A binder for this site on a flavodoxin domain-containing protein from Betaproteobacteria faces mixed chemistry: a helix carrying both positive and negative charges alongside small alanines, next to a strand that runs from greasy to charged residues. Here the binder is a nanobody, numbered sequentially along its chain. All the structures and binding effects below are computed, not measured.

Target: MPKALIVFATEDGQTAKVASRLAEALAAAGVEVALRDCARGDAGAHLAAYDGVVIGSGIHFGHAAKPLLALVKGHRAVLATRHTAFFSVSLSAGGPNRDPDAAKRHLVQFSEETGLQPDLSASFAGAIRHSRYGFLRTILAHFSLRKTGLPEPGDHEYTDWKAVGAFAEAFAKRLASPKR

Starting nanobody: DVQLVESGGGLVQAGGSLRLSCAASGFTSSIASMYWGRQAPGKGREWVSGIRGDDGSIAYASSVKGRFTISRDNAKNTLYLQMNNLKPEDTALYYCVKYVLTRRGGPGDYKAANYWGQGTQVTVSS

Folding the sequences together gives this model.
Amino acid sequence: MPKALIVFATEDGQTAKVASRLAEALAAAGVEVALRDCARGDAGAHLAAYDGVVIGSGIHFGHAAKPLLALVKGHRAVLATRHTAFFSVSLSAGGPNRDPDAAKRHLVQFSEETGLQPDLSASFAGAIRHSRYGFLRTILAHFSLRKTGLPEPGDHEYTDWKAVGAFAEAFAKRLASPKR
Amino acid sequence: DVQLVESGGGLVQAGGSLRLSCAASGFTSSIASMYWGRQAPGKGREWVSGIRGDDGSIAYASSVKGRFTISRDNAKNTLYLQMNNLKPEDTALYYCVKYVLTRRGGPGDYKAANYWGQGTQVTVSS
Repeated sequence: MPKALIVFATEDGQTAKVASRLAEALAAAGVEVALRDCARGDAGAHLAAYDGVVIGSGIHFGHAAKPLLALVKGHRAVLATRHTAFFSVSLSAGGPNRDPDAAKRHLVQFSEETGLQPDLSASFAGAIRHSRYGFLRTILAHFSLRKTGLPEPGDHEYTDWKAVGAFAEAFAKRLASPKR
Repeated sequence: DVQLVESGGGLVQAGGSLRLSCAASGFTSSIASMYWGRQAPGKGREWVSGIRGDDGSIAYASSVKGRFTISRDNAKNTLYLQMNNLKPEDTALYYCVKYVLTRRGGPGDYKAANYWGQGTQVTVSS
């Protein structure tokens, strides 16, 4: 049974939601999946125990999150021996201020800043959240700690969940092939 | 000790209705993402309908849209599937699945897991 780790960095909760949906799709495909929030001190621990590592980040001021970039740089040698994927979450990838060229540049910039060339990469559309606590309620509901999940007035989610599912399926297929 | 138990299957004539239930017990959470799947004899598993735990969104496979309605009762930890205008093609073993994230170590470290019920048989005669 292939093992995958999803390491993500989130500020507004949307990247965590994407990571959780990817984990669900991978688990449905028979992958044993763990998720780690990059803000936690052990996010990079034991990467060699996983056949694949998915790296996900929101984009802020044109960059992936600094702690995530540092984690990837510090573990580049191990990550290069695993199946890897990177995804970004940004309003450049979808919504009223869509900028596909910027979304592509975010993927290239991740590789330039970290020195890692992922086997798969994608840019996913983000969300607009006008209540900071709405993100926490969405995350807590996903972990089944509280009843939440209703959008706040003015909230908009642009994420294409079919694209997220397709990305998970593509990564699961790669995990079925050993990496030398 | 986690468990998913389906009920409400049986034999029904075409055009009839059945309501399936899936009772969840032993989980530390009330509801995460849950869905119904089915497997007809000699065929692969088919996703039927689901409710997402993070935002409550509902989806249906095209083959059942308009005829089936998924719902849940959080107080009872029970998922339902109302099946109307049943066709012989709906004959299958219907099973529920619950997706959960469980804390495995320190804060921010989770394991994703799917739990499967045994299923309940639905047989639609012509």

Each step is compared with the parent, the best design so far. We begin with Pro107→Asp in CDR3, where the proline only grazes the target's Arg40. The swap appears detrimental to predicted binding and is dropped. Aspartate gets no more hold on Arg40, so perhaps the loop loses proline's rigidity without gaining a salt bridge.

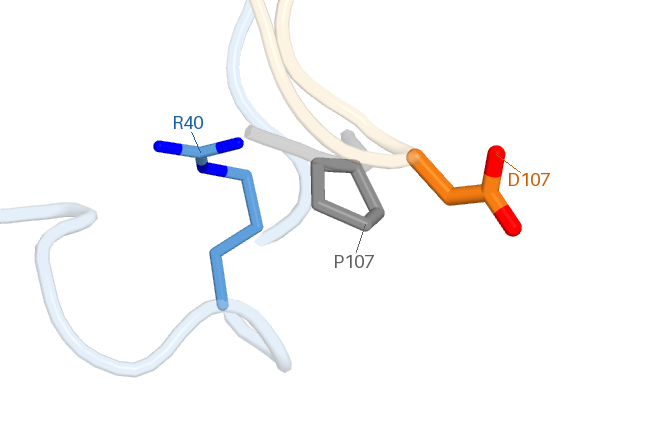
Pro107→Asp near the target's Arg40, with the old side chain gray, the new one orange and target residues blue. These views use one predicted model apiece and draw its polar contacts as dashes; some don't hold up in repeat predictions, and the text doesn't count them.

Next come Tyr99→Phe and Thr102→Val in CDR3. Tyr99 hydrogen-bonds to the backbone of the target's Ser20 and rests against Ala23 and Glu24, while Thr102 has no lasting contact. The modelled interaction benefits, making this the parent. Phe99 gives up the hydrogen bond but also reaches Ala27, and Val102 makes no steady contact. Nonpolar packing on the helix may help, though neither swap can be credited alone.

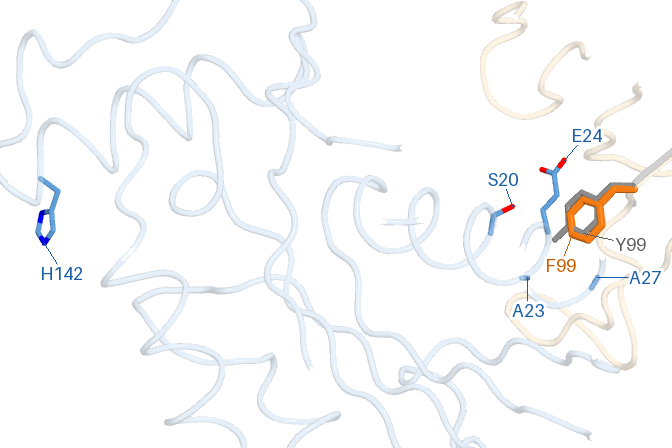
Tyr99→Phe with the target's Ser20, Ala23, Glu24, Ala27 and His142.

Asp55→Leu in CDR2 comes with Tyr110→Arg in CDR3. Asp55 forms salt bridges with the target's Lys17 and Arg21, and Tyr110 lies against the target's Leu35, pairing with it backbone to backbone. Predicted binding is badly impaired, and no reliable pose emerges. Either removing the acid or putting a charge beside leucine could be responsible.

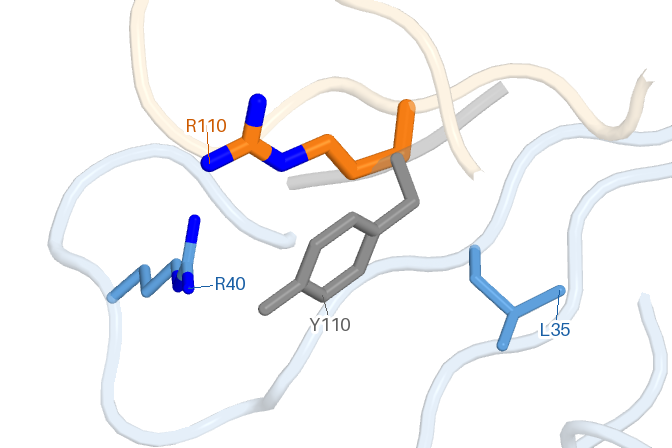
Tyr110→Arg with the target's Leu35 and Arg40.

Asn114→Phe replaces a CDR3 residue that just brushes the target's Ala27 and Ala28. In silico, affinity improves, and the swap is kept. The ring lies across both alanines and Glu24, plausibly covering exposed nonpolar helix surface. The binder also gains a hydrogen bond from Tyr35 to Glu24 and a salt bridge from Asp109 to Arg36, while its Ser33 lets go of Glu24.

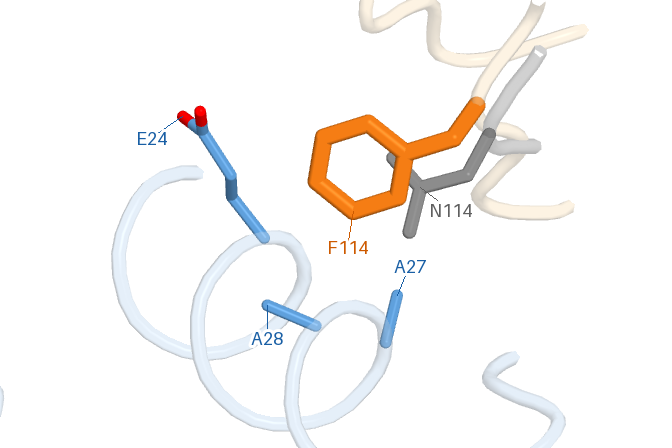
Asn114→Phe with the target's Glu24, Ala27 and Ala28.

The next step combines Gly108→Leu and Phe114→Ile. The CDR3 glycine makes a backbone hydrogen bond with the target's Asp37, and Phe114 covers the helix. The pair appears strongly detrimental to computed binding. Leu108 keeps the backbone bond and adds contact with Asp37, Ala39 and Arg40, while Ile114 retains the alanines but loses Glu24. Loop strain or poorer helix coverage might outweigh the added packing.

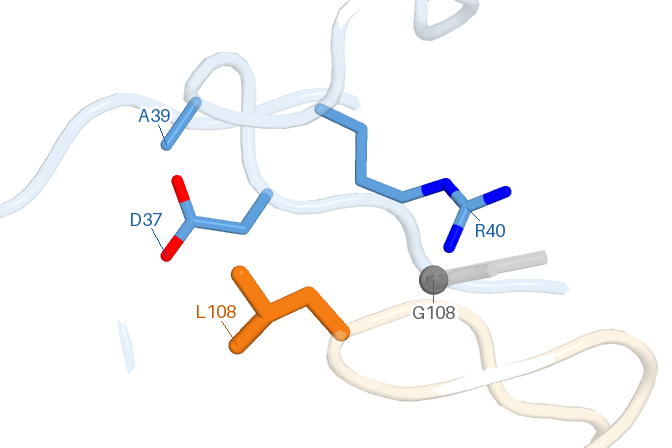
Gly108→Leu with the target's Asp37, Ala39 and Arg40.

Leu101→Val shortens a CDR3 side chain resting on the target's Leu35. The predicted interaction is essentially unaffected, so the parent stays. Valine still reaches Leu35, suggesting that either aliphatic residue serves.

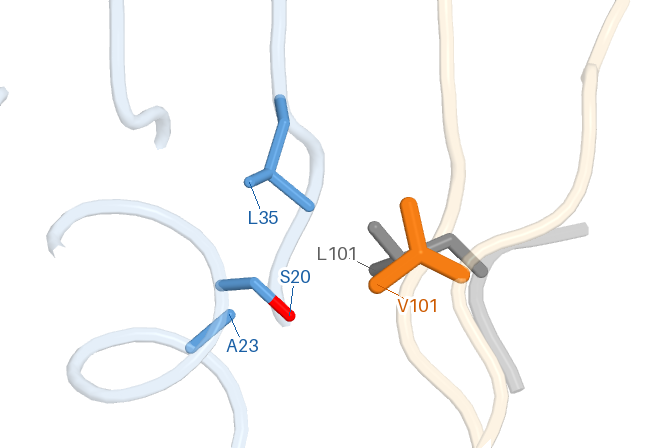
Leu101→Val with the target's Ser20, Ala23 and Leu35.

Asp109→Glu lengthens the CDR3 acid that lies against the target's Arg36 and forms a salt bridge with it. Modelled binding is preserved, with no gain to carry forward. Glutamate makes the same contacts, presumably because both side chains can flex.

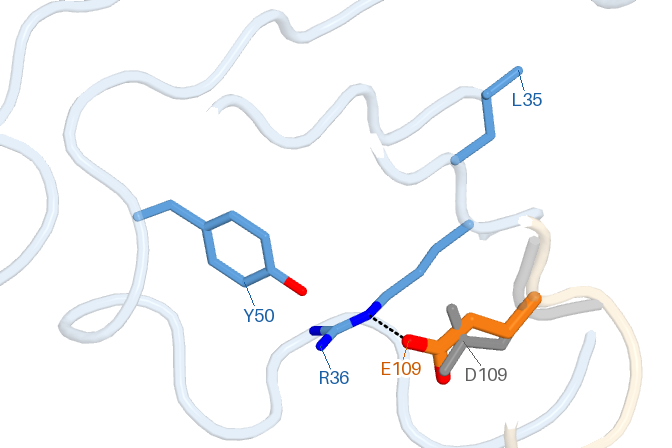
Asp109→Glu with the target's Leu35, Arg36 and Tyr50.

In CDR1, Ser33→Arg replaces a residue that hardly reaches the target's Glu24. Computed affinity is on par with the parent, which stays. Arginine gains a salt bridge to Glu24 and a hydrogen bond to Ser20, but the binder's Asp55 loses its bridge to Lys17. The changes may simply cancel.

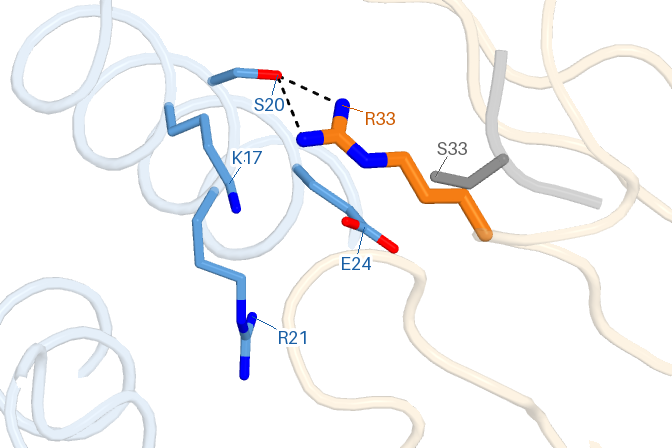
Ser33→Arg with the target's Lys17, Ser20, Arg21 and Glu24.

Ala112→Met alters a CDR3 residue that sits against the target's Val33 and shares a backbone hydrogen bond with it. The swap appears highly detrimental to predicted binding, leaving no dependable pose. There is probably too little room for methionine where the backbones pair.

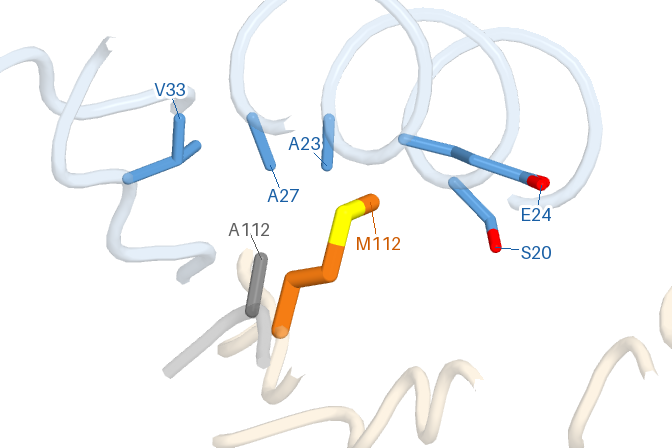
Ala112→Met, overlaid on the parent's pose, with the target's Ser20, Ala23, Glu24, Ala27 and Val33.

Tyr35→Leu replaces the CDR1 ring that leans on the target's Glu24 and hydrogen-bonds to it. The modelled interaction suffers severely, and the binder cannot be placed with confidence. Leucine has neither the ring nor the hydroxyl, so it likely leaves that carboxylate poorly partnered.

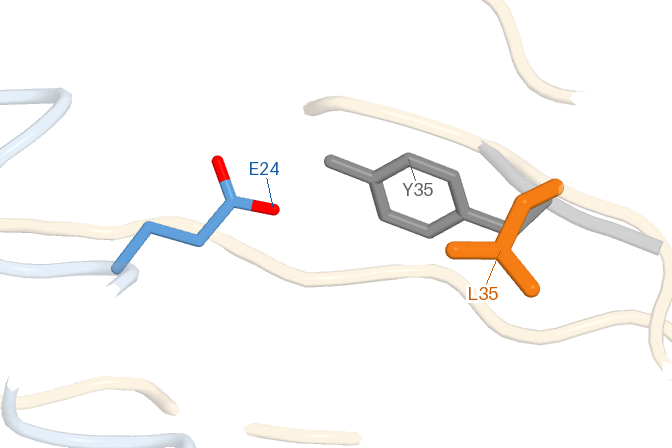
Tyr35→Leu, overlaid on the parent's pose, with the target's Glu24.

Ile31→Asp changes a CDR1 position with no persistent target contact. Predicted binding is improved, giving a new parent. Asp31 makes no steady contact either. Elsewhere, the binder's Ser33 regains Glu24 and its framework Trp47 packs against Ala28 and hydrogen-bonds to that residue's backbone, while its Asp54 and Asp55 leave Lys17. The effect seems indirect, and the contacts do not reveal its cause.

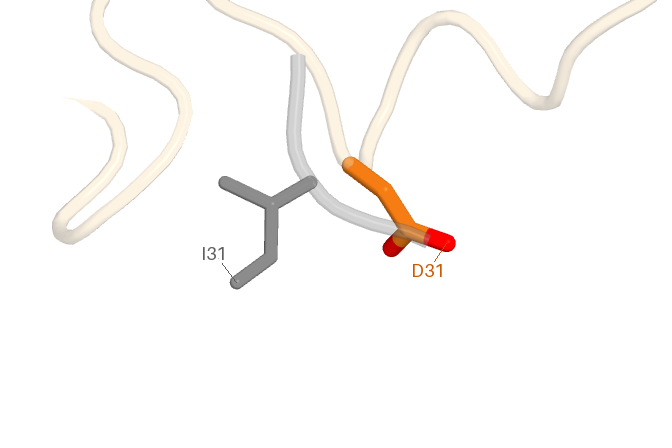
Ile31→Asp, with the earlier binder overlaid on the new pose and no target residue near enough to draw.

Pro107→Leu and Gly108→Ala come together. In this parent the proline rests on the target's Arg40, and the glycine keeps its backbone bond to Asp37. In silico, affinity falls far below the parent's, without a trustworthy pose. The loop may depend on the backbone geometry that proline and glycine provide, though their roles cannot be separated here.

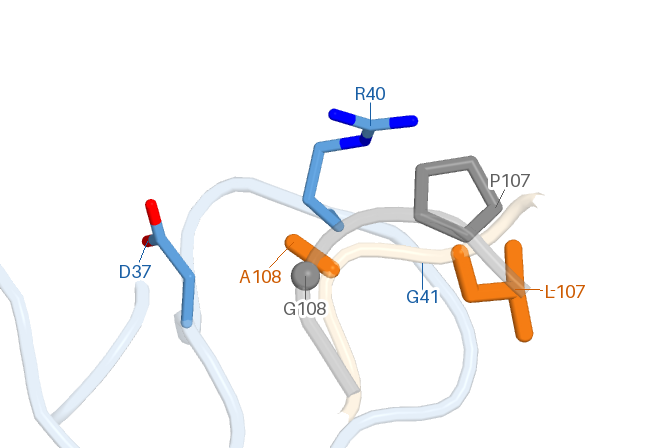
Pro107→Leu and Gly108→Ala with the target's Asp37, Arg40 and Gly41.

Arg52→His changes a CDR2 residue that lies against the target's Arg21, positive charge beside positive charge. The swap appears beneficial to computed binding and joins the parent. Histidine keeps the packing and hydrogen-bonds to both Arg21 and Glu24. Being mostly neutral and able to both donate and accept, it probably relieves repulsion while satisfying both neighbours.

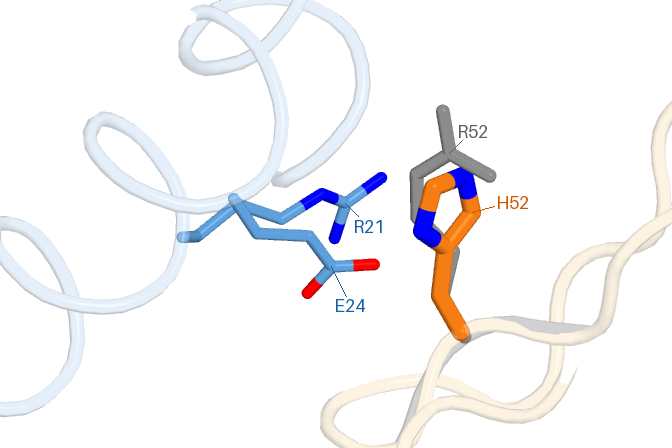
Arg52→His with the target's Arg21 and Glu24.

Asp54→Leu is paired with Phe114→Trp. Asp54, in CDR2, forms a salt bridge with the target's Arg21, touches Trp161 and sits near the like-charged Glu24, while Phe114 covers Ala27 and Ala28. The predicted interaction suffers greatly, and no convincing pose remains. Lost polarity at Arg21, an oversized ring, or both could explain it.

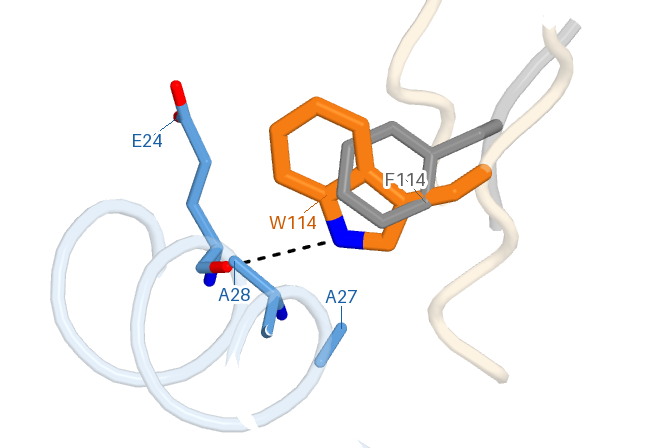
Phe114→Trp with the target's Glu24, Ala27 and Ala28.

Asp54→Asn neutralizes that same partner of Arg21. Modelled binding is preserved, and the parent stays. Asparagine hydrogen-bonds to the target's Arg21 and still touches Trp161, although the binder's His52 loses its own bond to Arg21. Relief of repulsion from Glu24 may offset the lost salt bridge.

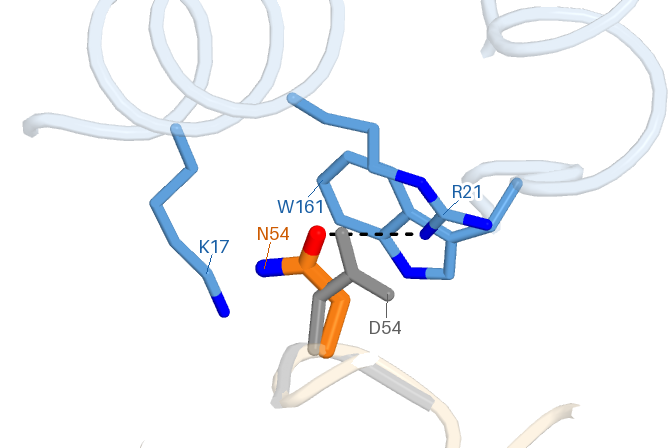
Asp54→Asn with the target's Lys17, Arg21 and Trp161.

Asp109→Asn removes the charge from the salt bridge to the target's Arg36. Computed affinity is level with the parent, which is retained. A hydrogen bond replaces the bridge, and the binder's Asp31 picks up a salt bridge to Arg137. A neutral acceptor seems sufficient, though that distant contact may compensate.

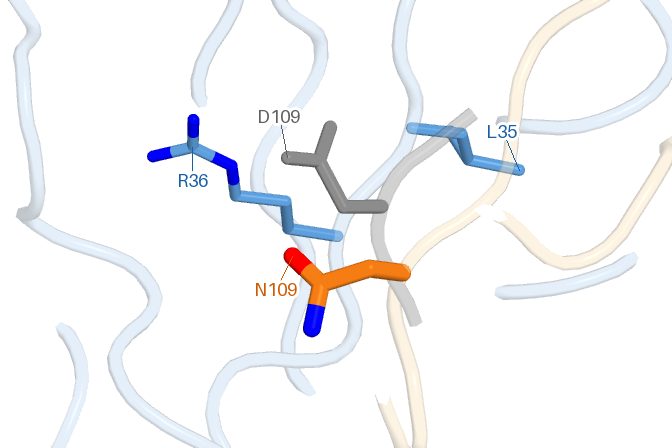
Asp109→Asn with the target's Leu35 and Arg36.

Asp109→Met puts a nonpolar side chain in place of the same salt-bridging acid. It appears strongly detrimental to predicted binding. Methionine lies against the target's Arg36 and Asp42 but bonds to neither. Since aspartate, glutamate and asparagine all serve, the likely need is an oxygen to accept hydrogen bonds from the arginine.

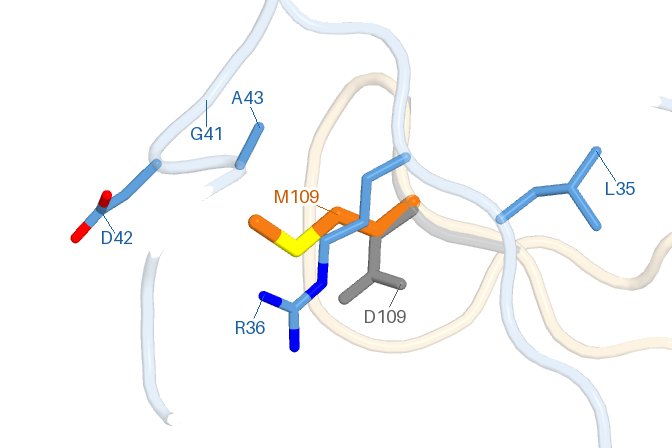
Asp109→Met with the target's Leu35, Arg36, Gly41, Asp42 and Ala43.

The best design overall carries Ile31→Asp, Arg52→His, Tyr99→Phe, Thr102→Val and Asn114→Phe. It is predicted to bind far better than the starting nanobody, with a confidently modelled interface.

Final nanobody: DVQLVESGGGLVQAGGSLRLSCAASGFTSSDASMYWGRQAPGKGREWVSGIHGDDGSIAYASSVKGRFTISRDNAKNTLYLQMNNLKPEDTALYYCVKFVLVRRGGPGDYKAAFYWGQGTQVTVSS

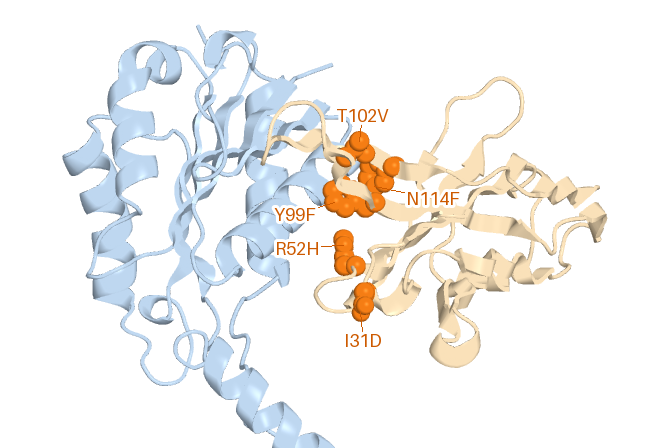
The final complex, target pale blue and binder pale orange, with side chains that differ from the start as orange spheres.

Along the target's strand, the predictions favor a CDR3 whose Gly108, Tyr110 and Ala112 pair through their backbones with Asp37, Leu35 and Val33. Keep binder position 112 small and the Pro107–Gly108 pair intact, with leucine or valine at 101 and a polar acceptor, rather than methionine, at 109 facing Arg36.

On the helix, they favor phenylalanine at binder position 114 over the target's Ala27 and Ala28, with Phe99 against Ala23 and Glu24. The target's charged Arg21 and Glu24 want polar partners: tyrosine at binder position 35, histidine rather than arginine at 52, aspartate or asparagine at 54, and probably the acid at 55. Aspartate at 31 is also favored, for unclear reasons. Above all, the predictions argue against stripping polar partners from these charges or adding bulk where the backbones meet.